The target is a bacterial DUF4372 domain-containing protein.

Target sequence: MIMPTKHTHFSESLLGFGGYLLKMINSKRTVDSLWNEYQKDLSRKNYTAKHNFDNFLLTLVFLHSVGAIEERGGGVVKCS

Starting nanobody binder, numbered sequentially along the chain: QVQLVESGGGVVQPGRSLRLSCAASGFTFRAYAMGWYRQAPGKQRELVASITFLGGEPNYADSVKGRFTISRDNSKNTMYLQMNSLKPEDTAVYYCAKIDDPDDSEDDYWGQGTQVTVSS

The predicted pose of the binder on its target:
Amino acid sequence: MIMPTKHTHFSESLLGFGGYLLKMINSKRTVDSLWNEYQKDLSRKNYTAKHNFDNFLLTLVFLHSVGAIEERGGGVVKCS
Amino acid sequence: QVQLVESGGGVVQPGRSLRLSCAASGFTFRAYAMGWYRQAPGKQRELVASITFLGGEPNYADSVKGRFTISRDNSKNTMYLQMNSLKPEDTAVYYCAKIDDPDDSEDDYWGQGTQVTVSS
């Protein structure tokens, strides 16, 4: 069994989660619609990393800071 | 249920300052762009300033650039409008609003407004 350290697990989870969310942002998405789709993927076991809403928002801030997404009309879009 | 409550309005002389506050509840405040609108008697409601939720630059109407500053404190679920160098033409009812996304909502959410009057 491989268990990442608390520090390593958190860092890897946010980076991995960012990649997952970026794939889900295939058009303009509201924060609520993206969160709901993630919750569906968790329940269906299409994605397994568990994040609370605060970590979800932190991940969006990270994606924005690196230029992967931008804010549009209260939602997010992927930068092309 | 979304609630937006404006405060901080009043009657002031030209050249003075006011700071408006908007207390928000009933939604995840930090996840939404927010704005200040105003409506003077006999005029259409206009956007004064808007603030992003991911860290982009605020937007301002040309008539208030350099005089007004929008800000937010996500820990207090509160948005602010610092209004400096007030002019009689700034007289209006000021409304706090959750910025509506056409894909996300049927209706905008507005507060009841706070009156700002700039007169000698």
């Amino acid at each position: 069994m491989i268990m990442p350290t608390k520090h390593t697990h958190f860092s890897e989870s946010l980076l991995g989660f960012g990649g997952y969310l970026l794939k889900m942002i295939n058009s303009k998405r509201t924060v609520d619609s993206l969160w709901n789709e993630y919750q569906k993927d968790l329940s269906r076991k299409n994605y397994t990393a568990k994040h609370n809403f605060d970590n979800f928002l932190l991940t969006l801030v990270f994606l924005h800071s690196v230029g992967a997404i931008e804010e549009r009309g209260g939602g997010v879009v992927k930068c092309s | 249920q979304v609630q937006l409550v404006e405060s901080g309005g009043g009657v002031v002389q030209p050249g003075r300052s006011l700071r408006l506050s908007c207390a928000a509840s009933g939604f995840t405040f930090r996840a939404y762009a927010m704005g200040w609108y105003r409506q003077a008697p006999g005029k259409q409601r206009e956007l004064v300033a808007s603030i992003t939720f991911l860290g982009g630059e605020p937007n301002y109407a040309d008539s208030v650039k350099g005089r007004f500053t929008i800000s937010r404190d996500n820990s207090k679920n509160t948005m602010y409008l610092q209004m400096n160098s007030l002019k009689p033409e700034d007289t209006a009812v000021y409304y706090c609003a959750k910025i509506d996304d056409p894909d996300d909502s049927e209706d905008d959410y507005w507060g009841q407004g706070t009156q700002v009057t700039v007169s000698s």

All structures and binding outcomes here are computed predictions, not laboratory measurements.

## Thr28Leu/Asp101Trp

In the starting binder, Thr28 rests against target Phe53, while Asp101 forms a salt bridge with target Lys28 and touches target Thr30. Does predicted binding get worse or better with Thr28Leu/Asp101Trp?

Worse, most likely. The variant cannot be placed reliably on the target. Losing the salt bridge or adding bulk could be responsible, but the two mutations' effects cannot be separated.

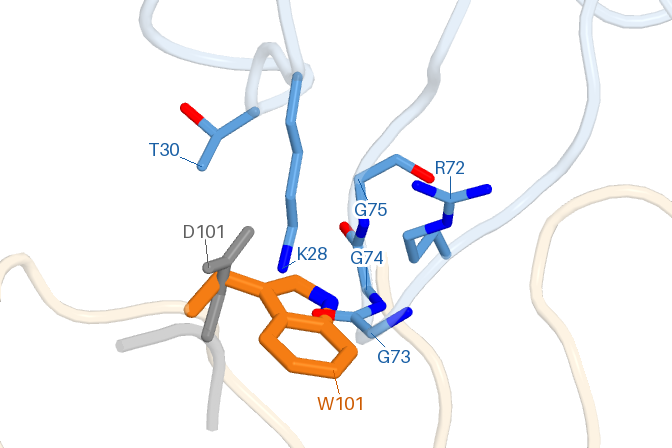
Asp101Trp is overlaid on the starting pose near target Lys28 and Thr30, with the old side chain gray, the new one orange and target residues blue. Here and below, any dashes link polar atoms that lie close in one sampled model; a bond that most other predictions lack is treated as absent in the text.

## Tyr32Arg/Phe53His

Binder Tyr32 hydrogen-bonds to target Asp32. Binder Phe53 lies against target Val31, Glu71 and Gly74, with a backbone hydrogen bond to that glutamate. Is Tyr32Arg/Phe53His favourable or unfavourable for binding?

Unfavourable, by prediction. No dependable binding arrangement emerges. Arginine might seem a natural partner for target Asp32, but making both aromatic positions more polar may sacrifice too much packing.

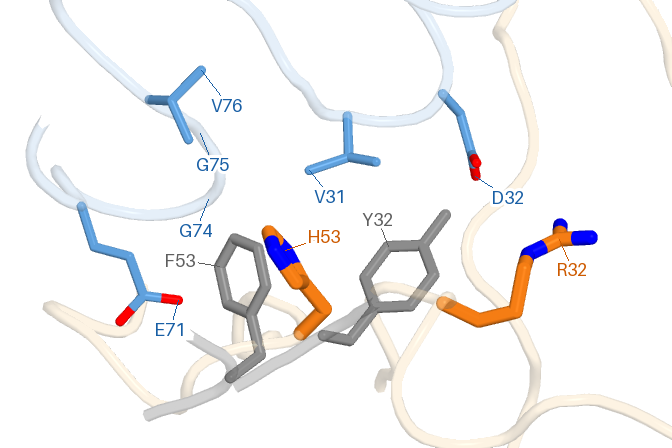
Tyr32Arg and Phe53His appear with target Val31, Asp32, Glu71 and Gly74.

## Asp108Asn

Binder Asp108, in the CDR3 loop, has no lasting contact with the target. Is predicted binding diminished in the Asp108Asn variant?

No, it is essentially undiminished. Asparagine makes no stable contact either, so this charge probably matters little. Binder Asp101 loses its touch on target Thr30 without evident cost. The starting sequence remains the working design.

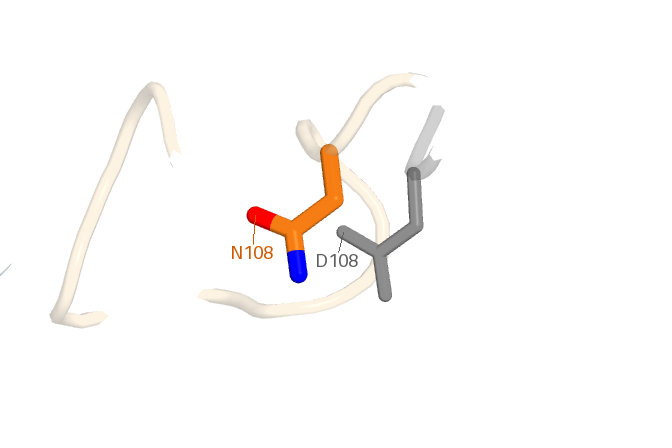
Asp108Asn is shown with no target residue close enough to draw.

## Arg30His

Binder Arg30, in CDR1, forms a salt bridge with target Asp54 and leans on target Leu57. What would you expect if Arg30His were applied?

Expect weaker binding, likely. The modelled complex becomes uncertain. Histidine is shorter than arginine and mostly uncharged, so it probably cannot maintain the pairing with the target's aspartate.

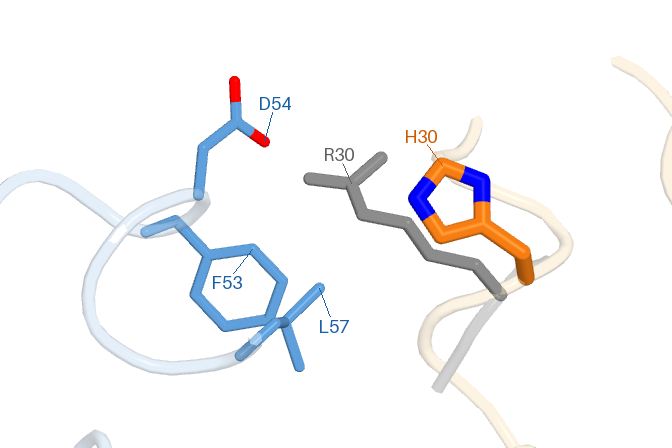
Arg30His appears beside target Phe53, Asp54 and Leu57.

## Ala31Gly

Binder Ala31, also in CDR1, sets its methyl group against Leu57 on a target helix. Assume Ala31Gly is introduced. Is binding predicted to drop?

No, it is predicted to rise. Glycine only grazes target Val31 and Leu57, so its own contacts do not explain the gain. Removing the methyl may let the loop settle more comfortably in a tight space. Ala31Gly enters the working design.

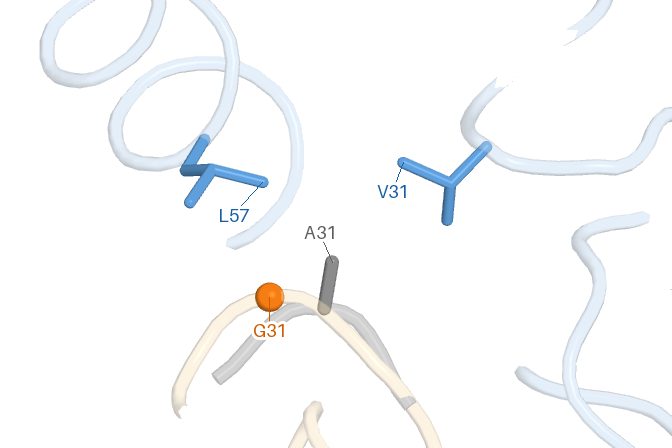
Ala31Gly is shown with target Val31 and Leu57.

## Gly31Glu

The binder's new Gly31 sits just within reach of target Val31 and Leu57. Does predicted binding get worse or better with Gly31Glu?

Much worse, most likely. The binder finds no convincing position on the target. Glutamate probably forces both bulk and charge into a cramped, largely hydrophobic spot.

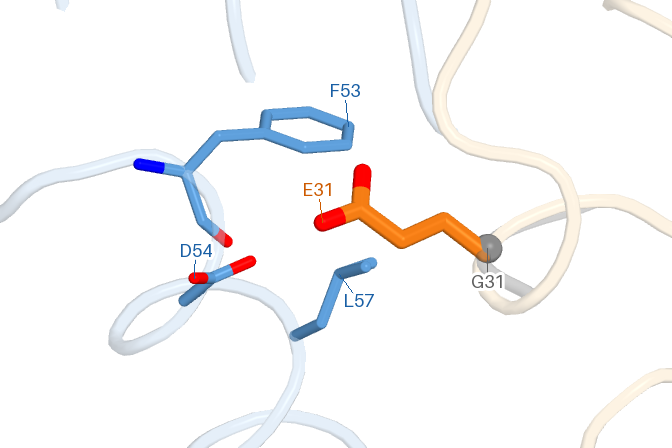
Gly31Glu is overlaid on the working design's pose near target Phe53, Asp54 and Leu57.

## Thr52His

Binder Thr52, in CDR2, rests on Glu71 in a target strand. Is Thr52His favourable or unfavourable for binding?

It is predicted to be unfavourable. Histidine touches target Glu71 and Gly74 and hydrogen-bonds to the backbone of target Gly75, while binder Gly56 gains a backbone hydrogen bond to target Glu71. However, binder Phe53 stops packing against that glutamate. The larger side chain may disturb its neighbour at a cost the new bonds cannot repay.

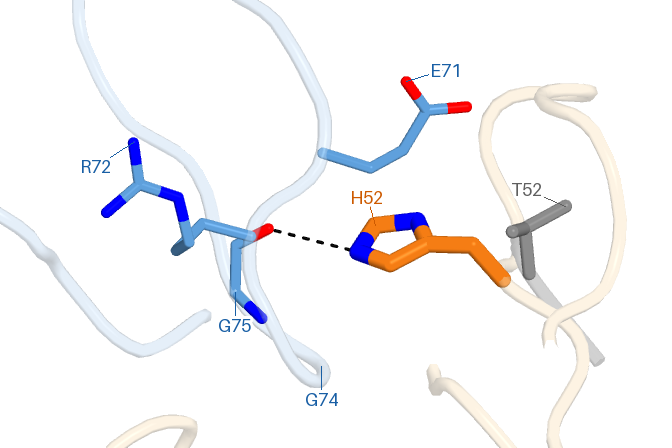
Thr52His appears with target Glu71, Gly74 and Gly75.

## Tyr32Val/Gly55Ala

Binder Tyr32 now contacts target Val31, Asp32 and Phe53 and hydrogen-bonds to the aspartate. Binder Gly55 brushes target Glu71. Is predicted binding diminished in the Tyr32Val/Gly55Ala variant?

Yes, diminished. Valine keeps no lasting contact, and alanine only skims target His64 and Glu71. Binder Leu54 loses its backbone hydrogen bond to target His64, and binder Asp100 is no longer near target Asp32. Losing the tyrosine's reach is a plausible cause, though either mutation could contribute.

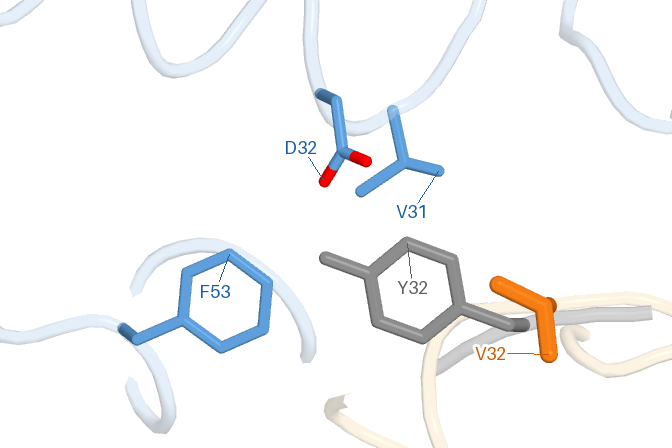
Tyr32Val is shown with target Val31, Asp32 and Phe53.

## Gly31Tyr/Asp100Gln

Binder Gly31 lightly touches target Val31 and Leu57, while binder Asp100 sits near the similarly charged target Asp32. What would you expect from Gly31Tyr/Asp100Gln?

Expect much weaker binding. No reliable complex is obtained. Glutamine should ease charge repulsion, but tyrosine may overfill binder position 31, as glutamate seems to. The pair does not isolate either effect.

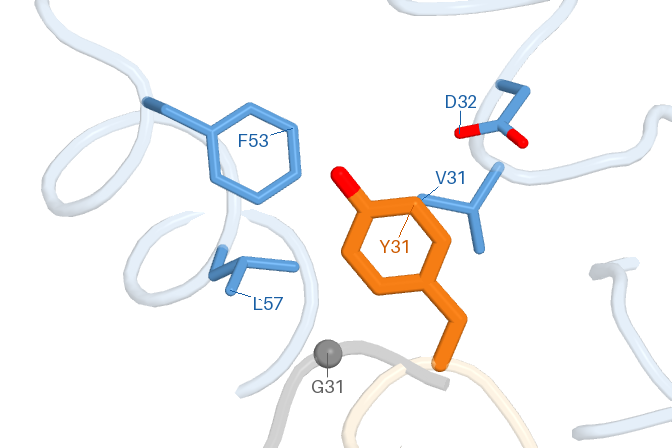
Gly31Tyr appears among target Val31, Asp32, Phe53 and Leu57.

## Phe53Asp/Asp100Tyr

Binder Phe53 presses against target Val31 and Glu71, with a backbone hydrogen bond to the latter, and binder Asp100 lies near target Asp32. Assume Phe53Asp/Asp100Tyr is introduced. Is binding predicted to drop?

Yes, it is predicted to drop sharply. The binder's placement becomes unclear. Aspartate removes a hydrophobic ring and may repel target Glu71, although the new tyrosine could share the blame.

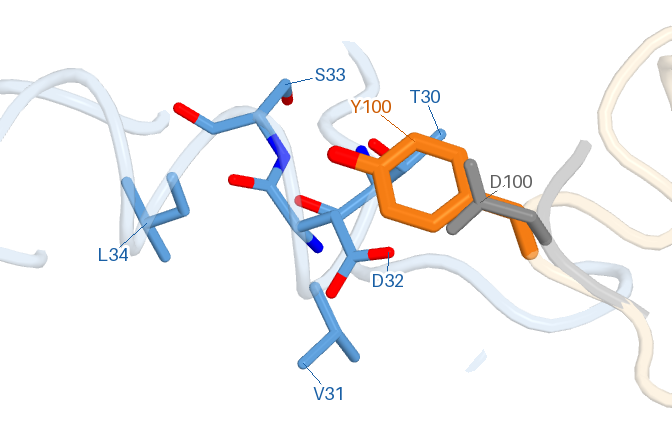
Asp100Tyr is overlaid on the working design's pose near target Thr30, Val31 and Asp32.

## Asp101Gly

In the current working design, binder Asp101 has no persistent target contact. Does predicted binding get worse or better with Asp101Gly?

Most likely neither. Glycine brushes target Thr30 and Gly73, and binder Pro102 loses its packing against that Gly73. The aspartate seems dispensable in this setting, but removing it brings no clear gain, so it stays.

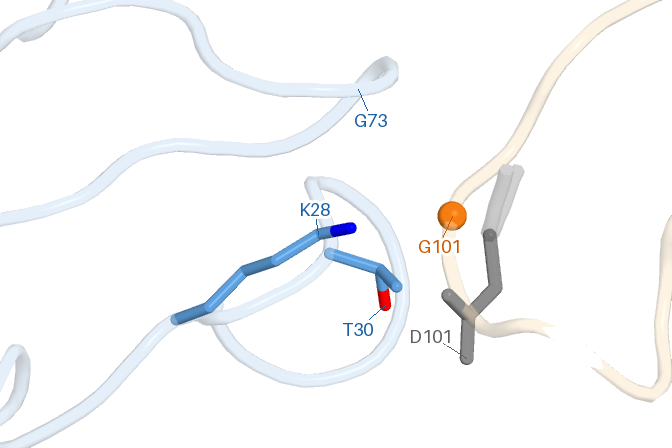
Asp101Gly is shown with target Lys28, Thr30 and Gly73.

## Phe53Leu/Asp101Glu

Binder Phe53 contacts target Val31 and Glu71, whereas binder Asp101 has no regular partner. Is Phe53Leu/Asp101Glu favourable or unfavourable for binding?

Strongly unfavourable, by prediction. Although both mutations preserve chemical character, the variant cannot be positioned with confidence. Since binder position 101 tolerates glycine, suspicion falls on leucine failing to replace the flat aromatic ring, but a cost from glutamate is not excluded.

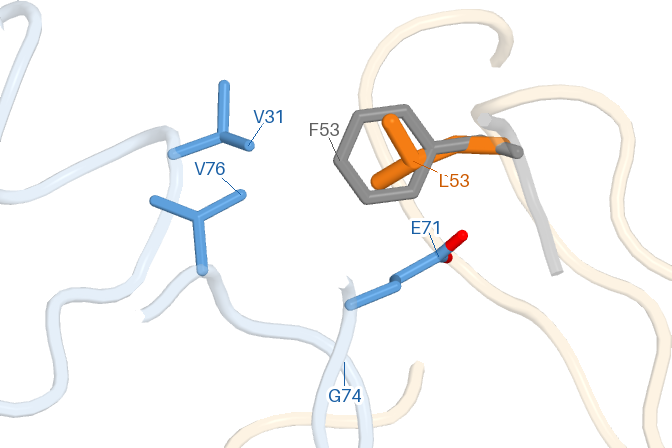
Phe53Leu appears with target Val31, Glu71, Gly74 and Val76.

## Asp100His

Binder Asp100, in CDR3, holds its negative charge close to that of target Asp32. Is predicted binding diminished in the Asp100His variant?

Yes, diminished. Histidine establishes no stable target contact. Removing the repulsion is evidently not enough, and a ring may suit this part of the loop less well than a compact side chain.

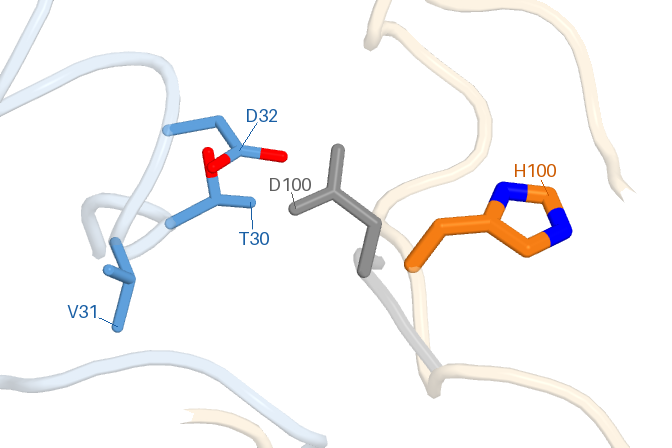
Asp100His is shown near target Thr30, Val31 and Asp32.

## Phe53Ser

Binder Phe53 spans target Val31, on a helix, and target Glu71, on a strand. What would you expect if Phe53Ser were applied alone?

Expect far weaker binding. The prediction offers no trustworthy arrangement of the two proteins. This single mutation shows that the phenylalanine matters in its own right, probably because it covers a nonpolar surface that small, polar serine cannot.

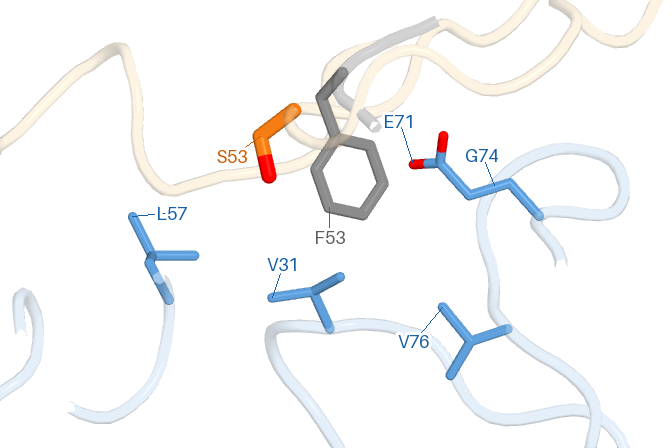
Phe53Ser appears among target Val31, Leu57, Glu71, Gly74 and Val76.

## Asp100Tyr

Binder Asp100 still faces the like charge of target Asp32. Assume Asp100Tyr is introduced by itself. Is binding predicted to drop?

Yes, it is predicted to drop. Tyrosine makes only glancing contact with target Thr30, Asp32 and Gly73, again suggesting that a ring adds bulk without useful packing. The loss is smaller than with Phe53Asp/Asp100Tyr, implying that Phe53Asp adds its own harm in that pair.

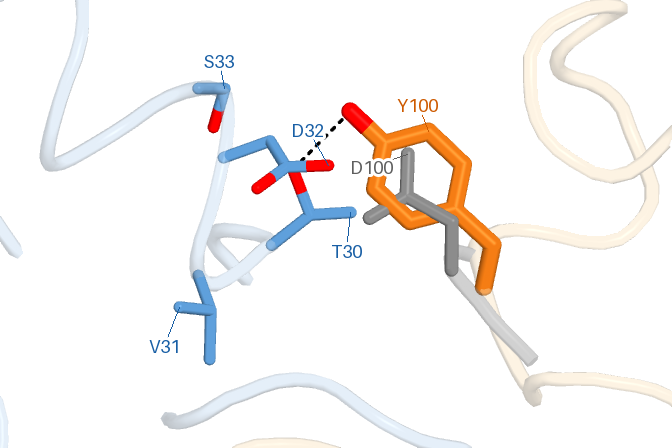
Asp100Tyr is shown with target Thr30, Val31, Asp32 and Ser33.

## Arg30Asn/Pro102Ala

Binder Arg30 makes its salt bridge with target Asp54, and binder Pro102 rests against target Gly73. Does predicted binding get worse or better with Arg30Asn/Pro102Ala?

Much worse, most likely. The complex is too uncertain to read contacts from. Asparagine cannot form the salt bridge, which echoes Arg30His, but alanine may also reduce packing or alter the shape of CDR3.

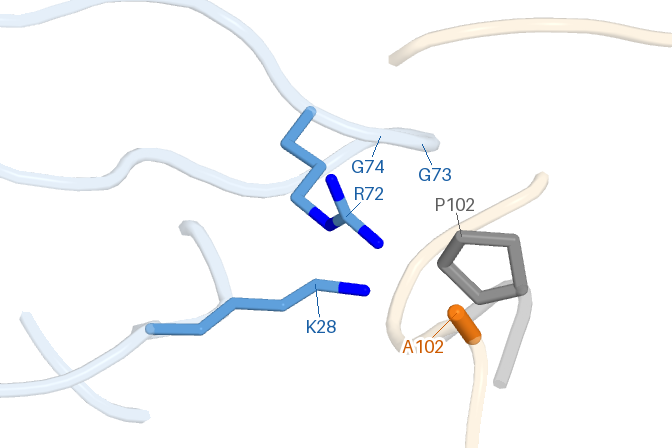
Pro102Ala is overlaid on the working design's pose near target Lys28, Arg72, Gly73 and Gly74.

## Pro102Ile

Binder Pro102 meets a target loop at Gly73 without hydrogen-bonding to it. Is Pro102Ile favourable or unfavourable for binding?

Strongly favourable, by prediction. Isoleucine keeps the packing against target Gly73 and adds a hydrogen bond between their backbones. Proline lacks a backbone amide hydrogen, so replacing it may enable this bond, while the branched side chain may favour an extended conformation. Pro102Ile joins Ala31Gly in the working design.

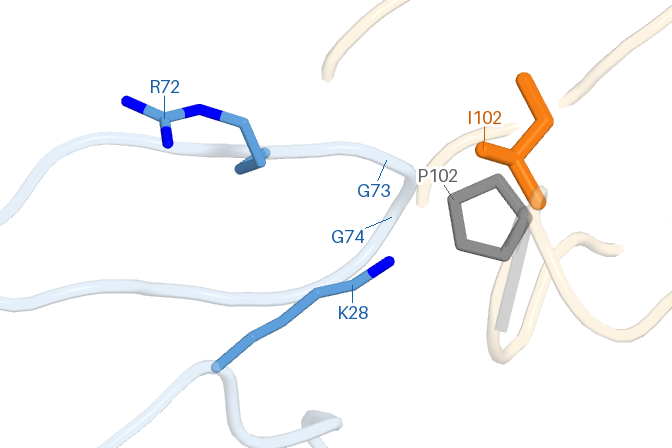
Pro102Ile appears with target Lys28, Arg72, Gly73 and Gly74.

## Glu57Lys/Asp100Asn

Binder Glu57, in CDR2, has no sustained target contact. Binder Asp100 now touches target Thr30 and remains near target Asp32. Is predicted binding diminished in the Glu57Lys/Asp100Asn variant?

No, it is predicted to be enhanced. Lysine finds no steady partner, and asparagine lightly touches target Thr30, Asp32, Gly73, Gly74 and Gly75. Asparagine may relieve repulsion without the bulk of histidine or tyrosine, and lysine may help through longer-range electrostatics. Neither can be credited alone, and both are carried forward.

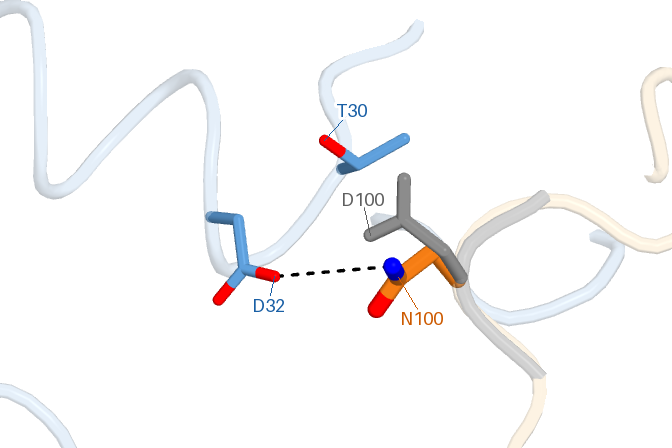
Asp100Asn is shown beside target Thr30 and Asp32.

## What the predictions favour

The best design overall is Ala31Gly/Glu57Lys/Asp100Asn/Pro102Ile. It is predicted to bind far better than the starting nanobody, and its interface is modelled with confidence.

Final sequence: QVQLVESGGGVVQPGRSLRLSCAASGFTFRGYAMGWYRQAPGKQRELVASITFLGGKPNYADSVKGRFTISRDNSKNTMYLQMNSLKPEDTAVYYCAKINDIDDSEDDYWGQGTQVTVSS

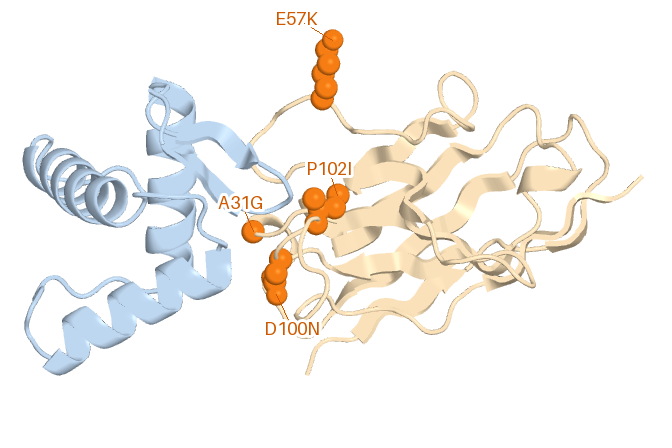
The whole final complex shows the target in pale blue and the binder in pale orange, with side chains that differ from the start as orange spheres.

In the binder's CDR1, the predictions favour a long, positive Arg30 to pair with target Asp54, and Tyr32 to combine aromatic packing with a hydrogen bond to target Asp32. Between them, glycine does best of the residues tried, apparently because space is scarce. Binder Thr28 adds contact with target Phe53 and Leu57.

In CDR2, they favour a compact Thr52 and an aromatic Phe53 against target Glu71, and every variant that replaces this phenylalanine fares worse. Binder Leu54 lies against target Leu60, Val61, His64 and Glu71, with backbone hydrogen bonds to the histidine and glutamate, although no variant tests its replacement.

In CDR3, they favour Ile102, whose backbone bonds to target Gly73. A small, neutral Asn100 also does well, at least alongside binder Lys57. Binder Asp101 and Asp103 form salt bridges with target Lys28 in the final model, though the former appears dispensable in an earlier working design.

The predictions argue against bulky or acidic side chains at binder position 31, rings at positions 52 and 100, and giving up the binder's Arg30, Tyr32 or Phe53.